# Designing a nanobody against a bacterial DUF1905 domain-containing protein

Target sequence: MTSQKIKFQAKLLKNPDMDASYIEIPFDVEALFGKKRVLVDVLIDGFSYHGQLVRMKTECHILGVRREIRKSINKTYGDTVNIELKERIK

Starting nanobody, numbered sequentially along the chain: EVQLVESGGGLVQPGGSLRLSCAASGRTINFYGYGWFRQAPGKGRELVASILSRTGAAYYPDSVEGRFTISRDNAKRMVYLQMNSLRAEDTAVYYCAAKSRDRGGETYKYWGQGTQVTVSS

In silico complex, binder last:
Amino acid sequence: MTSQKIKFQAKLLKNPDMDASYIEIPFDVEALFGKKRVLVDVLIDGFSYHGQLVRMKTECHILGVRREIRKSINKTYGDTVNIELKERIK
Amino acid sequence: EVQLVESGGGLVQPGGSLRLSCAASGRTINFYGYGWFRQAPGKGRELVASILSRTGAAYYPDSVEGRFTISRDNAKRMVYLQMNSLRAEDTAVYYCAAKSRDRGGETYKYWGQGTQVTVSS
């Protein structure tokens, strides 16, 4: 169990299999959180939203970034974003 | 066959710095992520840094955040760990590890033999 806030930089990627952008997670989510899917509070370039860390057909866990979120932070694919994550309790 | 080989370990005083290198050799494999792990005698192996090959996104646990920096050079198939402000508790064997695309997902399946780092006055 962790209440730790995790910070890192990531690049916005376009997922050909999904209708949104995403970022790749640079750590082992299951090792850190004890779960394969983790609900998170996200701060992306200062914009707050609720997301989920998942690994489906991907090499690593990913975090989705919906189109409206990307537009709200004025970013496009290939741009670097600053990420802060915290596991969402409740 | 693929081989990871660490180098750059040694004896250093507290407050000192070391730079570890890891070379991947052999058959070309697309590694999507690398990690540096360490293991002190009688302890479990612990991650101290990880990096994604494509984006360079990196993660550090609190114990080394601000002191250690992982980097990679995809063209040279090299991974580095810059360790600054070393402390006695950083004494361990340090391992380079890599993960490739396969059904194992986030599992590190390629490991080096390790390099000893000793921090002592």

All structures and binding effects described here come from prediction rather than measurement.

## Round 1: Tyr59Asp

Problem: The starting nanobody is the first parent, meaning the best design so far. What does Tyr59Asp in its CDR2 do?

Solution: The mutation is computed to be unfavorable, so the parent stays. Tyr59 lies against the target's Ile6, Pro26 and Phe27, whereas the aspartate variant cannot be placed reliably. A short, charged side chain is probably a poor substitute for a ring on this hydrophobic patch.

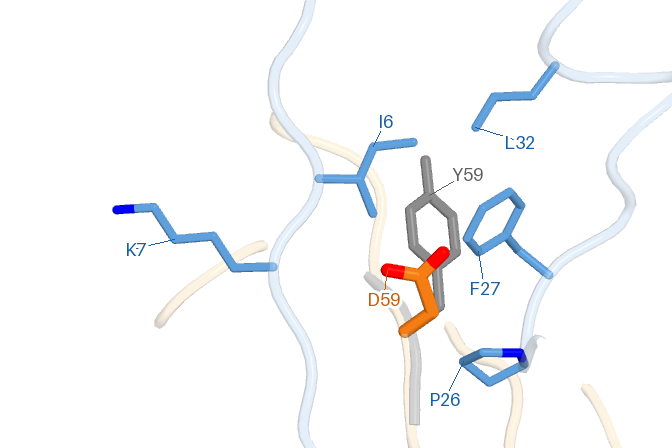
Tyr59Asp, overlaid on the parent's pose near target Ile6, Pro26 and Phe27, with the old side chain gray, the new one orange and target residues blue. Throughout, dashed lines are the polar contacts of just the one model drawn; some don't hold up in repeat predictions, and the text doesn't count them.

## Round 2: Ala57Met

Problem: How does Ala57Met, also in CDR2, compare with the parent?

Solution: It is computed to be unfavorable and is dropped. Ala57 rests on the target's Pro26, and with methionine the binding arrangement becomes uncertain. There may be too little room for a long side chain.

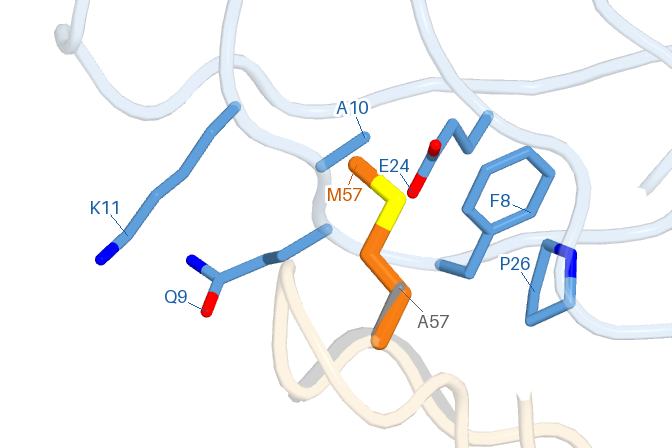
Ala57Met, overlaid on the parent's pose near target Gln9, Glu24 and Pro26.

## Round 3: Lys99Arg

Problem: Does exchanging one positive side chain for another, Lys99Arg in CDR3, matter?

Solution: The exchange is computed to be favorable and gives a new parent. Lys99 has no lasting contact with the target, while arginine just reaches its Phe27 and Asp28. A broader positive group may suit the acidic Asp28. However, the binder's Arg54 loses its hydrogen bond to target Tyr22, so the contacts explain the gain poorly.

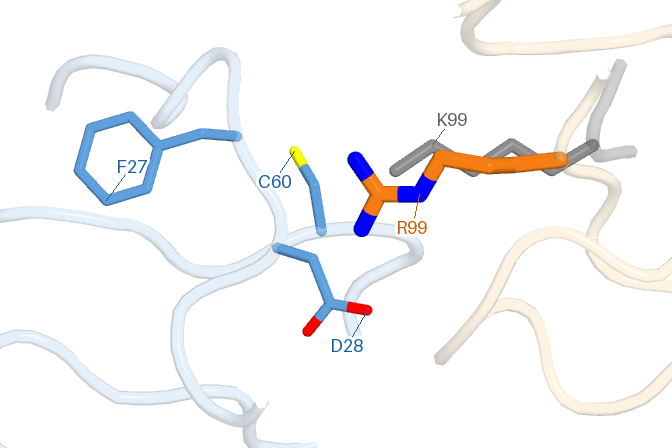
Lys99Arg with target Phe27, Asp28 and Cys60.

## Round 4: Gly33Met

Problem: What follows when Gly33Met adds a side chain in CDR1?

Solution: Computed to be favorable, this mutation joins Arg99 in the parent. Glycine makes no consistent contact, but methionine settles against the target's Pro26 and Phe27, plausibly filling a hydrophobic gap. The binder's Leu52 also reaches target Cys60, and Arg99 forms a salt bridge with Asp28, although Glu106 stops leaning on Arg55.

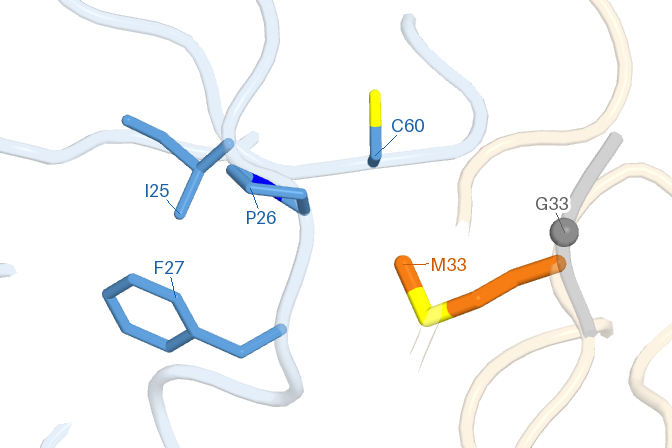
Gly33Met with target Pro26, Phe27 and Cys60.

## Round 5: Gly105Ser

Problem: How does Gly105Ser in CDR3 fare?

Solution: It is computed to be roughly neutral, and glycine stays. Gly105 grazes the target's Arg55 and Glu59, while serine grazes only Arg55. The neighboring Glu106 regains its packing against Arg55, without a clear benefit.

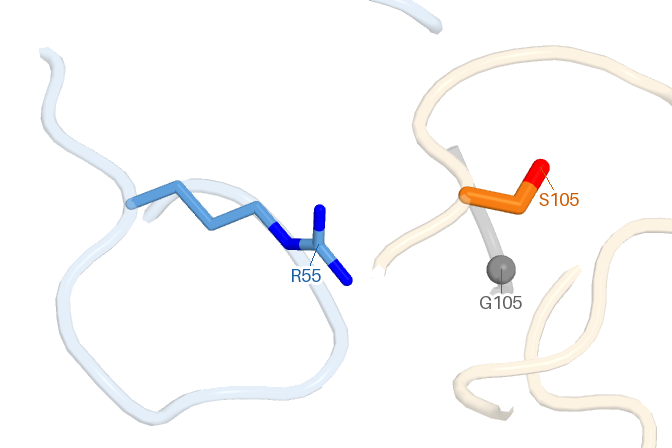
Gly105Ser with target Arg55.

## Round 6: Arg54Leu

Problem: What is the effect of Arg54Leu in CDR2?

Solution: The effect is computed to be strongly unfavorable, and the parent is kept. Arg54 forms a salt bridge with Glu24 on a target strand. Leucine cannot make that bridge, and no dependable pose emerges, which suggests that the charge pair helps anchor the nanobody.

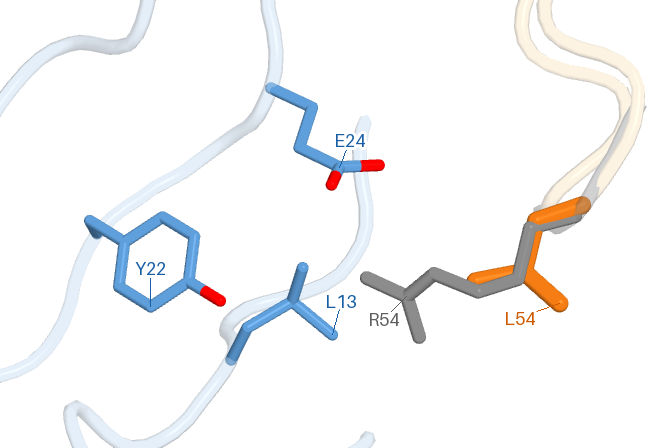
Arg54Leu with target Leu13, Tyr22 and Glu24.

## Round 7: Gly105Arg

Problem: What happens when Gly105Arg brings a long, charged side chain into CDR3?

Solution: The mutation is computed to be about neutral and is not adopted. Glycine brushes the target's Arg55 and Glu59, and arginine only brushes Arg55. Since serine and arginine both change little, a side chain here probably sits at the edge of the interface.

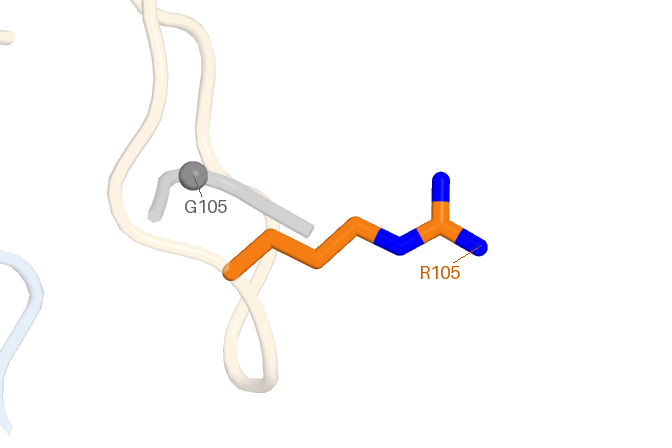
Gly105Arg, with the parent overlaid on the new pose and no target residue near enough to draw.

## Round 8: Glu106Leu

Problem: How does the design respond to Glu106Leu in CDR3?

Solution: Leucine is computed to be unfavorable, so glutamate remains. In this parent, Glu106 forms a salt bridge with the target's Arg55. Leucine still lies against that arginine but offers no opposite charge. Placing a bulky hydrophobic group beside a charged one may account for the cost.

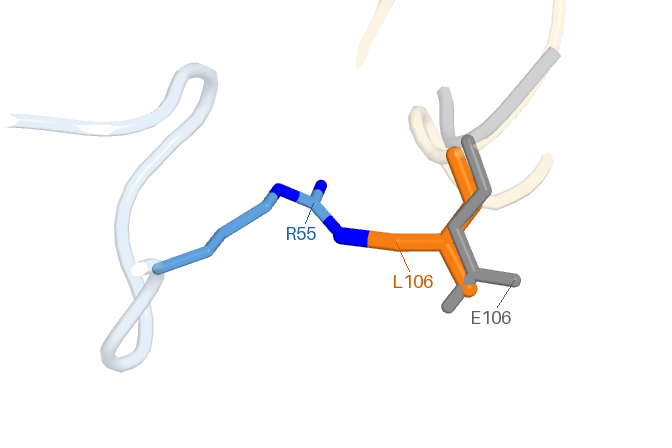
Glu106Leu with target Arg55.

## Round 9: Tyr32Phe

Problem: What comes of removing a hydroxyl with Tyr32Phe in CDR1?

Solution: This mutation is computed to be favorable and is carried forward. Tyr32 lies against the target's Glu59 and hydrogen-bonds to its backbone. Phenylalanine gives up the bond but packs against both Glu59 and Cys60.

The CDR3 contacts change too. The backbones of Gly104 and Gly105 gain hydrogen bonds to target Arg55, and Thr107 gains one to Asp28, while Arg99 loses its salt bridge with Asp28. The benefit may therefore come from a resettled loop as well as from the ring.

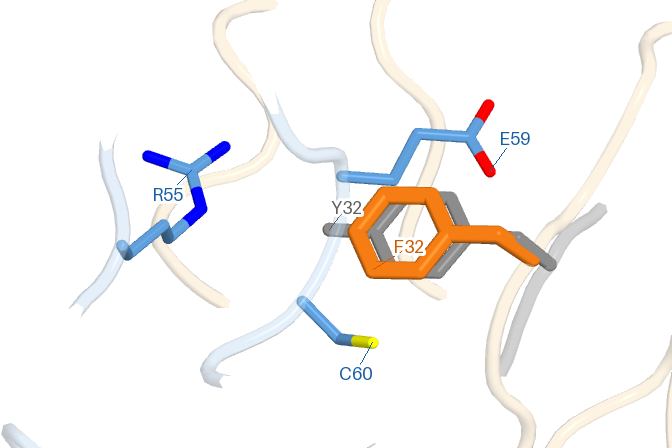
Tyr32Phe with target Arg55, Glu59 and Cys60.

## Round 10: Ser50His

Problem: Where does Ser50His in CDR2 leave the design?

Solution: Histidine is computed to be strongly unfavorable and is discarded. Ser50 hydrogen-bonds to the backbone of the target's Pro26, while the variant has no trustworthy placement. Histidine can also donate a hydrogen bond, but its ring is probably too large for such a close approach.

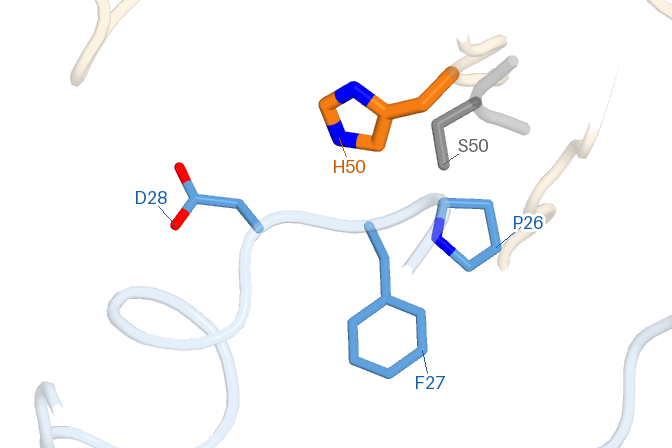
Ser50His with target Pro26, Phe27 and Asp28.

## Round 11: Tyr59Trp

Problem: What does a larger aromatic, Tyr59Trp, do in CDR2?

Solution: The larger ring is computed to be unfavorable, and tyrosine stays. Tryptophan keeps tyrosine's contacts with target Ile6, Pro26 and Phe27 and adds Leu32, so the contacts alone do not explain the loss. Taken with the aspartate result, this suggests that the patch suits tyrosine's particular size and shape.

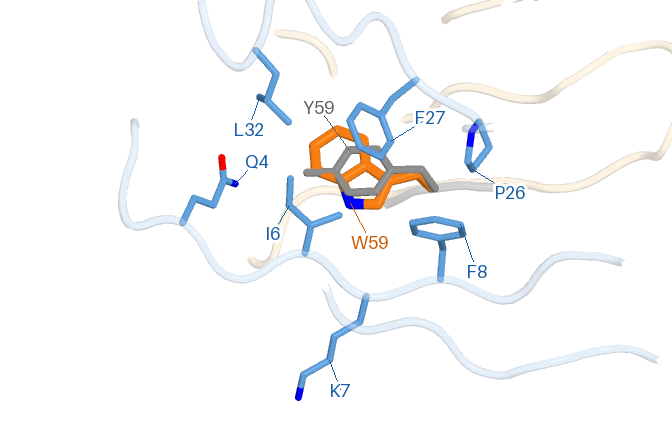
Tyr59Trp with target Ile6, Pro26, Phe27 and Leu32.

## Round 12: Ala57Ser

Problem: How does adding a hydroxyl through Ala57Ser in CDR2 turn out?

Solution: Serine is computed to be favorable and enters the parent. By now Ala57 only skims the target's Gln9 and Pro26, whereas serine hydrogen-bonds to the Gln9 backbone. A small polar group apparently reaches this strand without the crowding suspected for methionine.

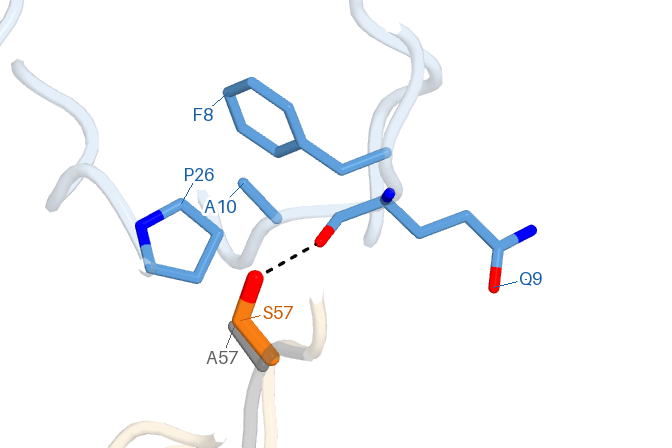
Ala57Ser with target Gln9 and Pro26.

## Round 13: Arg54Tyr

Problem: What results from Arg54Tyr in CDR2?

Solution: The result is computed to be unfavorable, so arginine is retained. The salt bridge with target Glu24 disappears, leaving tyrosine with only a glancing contact to Glu59. Both uncharged replacements tried here fall short, which points to the positive charge as the useful feature.

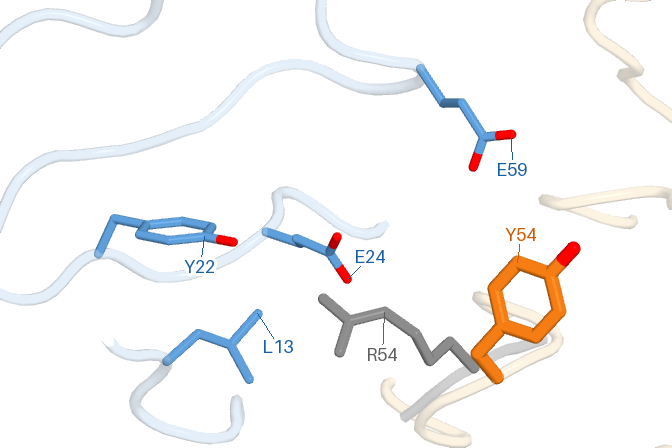
Arg54Tyr with target Tyr22, Glu24 and Glu59.

## Round 14: Met33Trp

Problem: How does Met33Trp in CDR1 compare?

Solution: It is computed to be strongly unfavorable, and methionine stays. Tryptophan trades the packing against target Pro26 and Phe27 for a hydrogen bond to the Pro26 backbone. The binder's Arg99 recovers its salt bridge with Asp28 and no longer sits near the like-charged Arg55. However, Gly104 loses its hydrogen bond to Arg55, as does Thr107 to Asp28. The rigid indole may overfill a space that flexible methionine fits, disturbing CDR3.

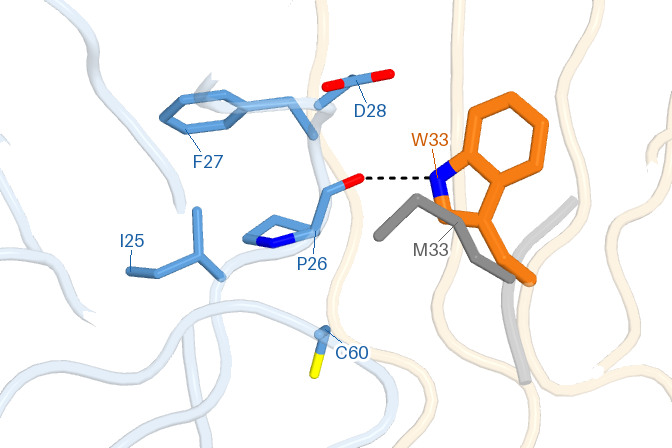
Met33Trp with target Pro26, Phe27 and Asp28.

## Round 15: Arg101Pro

Problem: What does Arg101Pro change in CDR3?

Solution: The mutation is computed to be roughly neutral, leaving the parent in place. Arg101 rests against the target's Glu59, while proline only lightly meets Thr58 and Glu59. The binder's Arg99 gains packing against Asp28. Either that compensates, or the Arg101 contact contributes little.

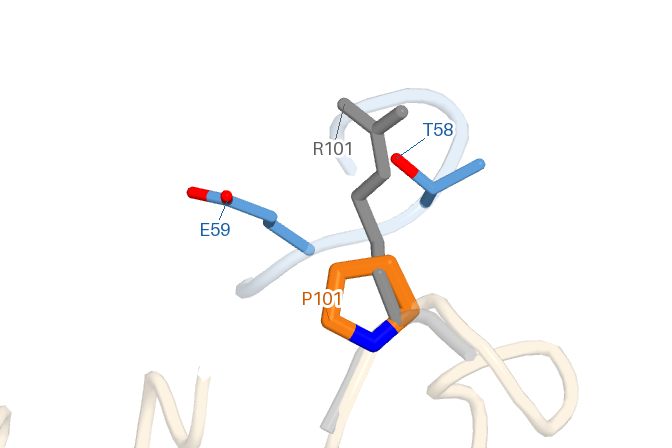
Arg101Pro with target Thr58 and Glu59.

## Round 16: Glu106Gly

Problem: What happens when Glu106Gly removes a CDR3 side chain?

Solution: Removal is computed to be about neutral and is not kept. In this parent, Glu106 only grazes the target's Asp28 and Arg55, and glycine makes no persistent contact. Arg99 again gains packing against Asp28. The salt bridge of round 8 is already absent, which may explain why losing glutamate matters less here.

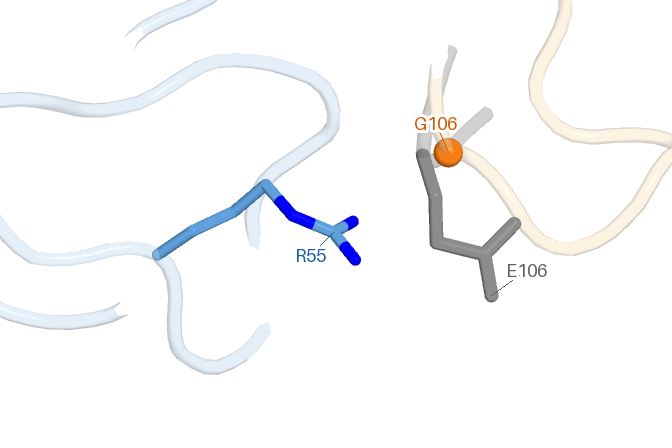
Glu106Gly with target Arg55.

## What this target wants from a binder

The best design carries Tyr32Phe, Gly33Met, Ala57Ser and Lys99Arg. It is computed to be far more favorable than the starting nanobody, and its interface is predicted with confidence.

Final sequence: EVQLVESGGGLVQPGGSLRLSCAASGRTINFFMYGWFRQAPGKGRELVASILSRTGSAYYPDSVEGRFTISRDNAKRMVYLQMNSLRAEDTAVYYCAARSRDRGGETYKYWGQGTQVTVSS

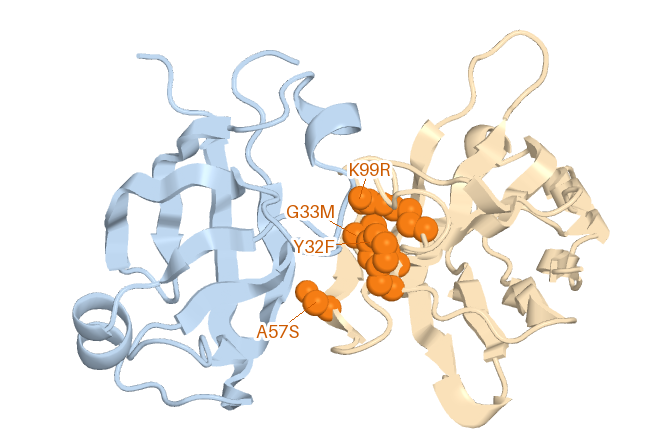
The final complex, with the target pale blue, the binder pale orange and the side chains that differ from the start shown as orange spheres.

The predictions favor well-fitted hydrophobic side chains around the target's Pro26 and Phe27. The binder's Met33 and Tyr59 cover both, with Tyr59 extending to Ile6. Leu52 lies against Glu24, Pro26 and Cys60, and Phe32 against Glu59 and Cys60.

Among polar contacts, they favor the positive Arg54 opposite target Glu24, and small hydroxyl side chains, Ser50 and Ser57, against the backbones of Pro26 and Gln9. In CDR3, the Gly104 backbone and Thr107 hydrogen-bond to target Arg55 and Asp28. Arginine is preferred to lysine at binder position 99, although it ends up near the positive Arg55. Positions 101 and 105 tolerate the replacements tried, and 106 tolerates glycine.

The predictions argue against uncharged residues at binder position 54, bulky ones at 50 and 57, tryptophan at 33 or 59, aspartate at 59 and leucine at 106. On this target, they favor a side chain that fits its space over one that simply reaches more of the surface.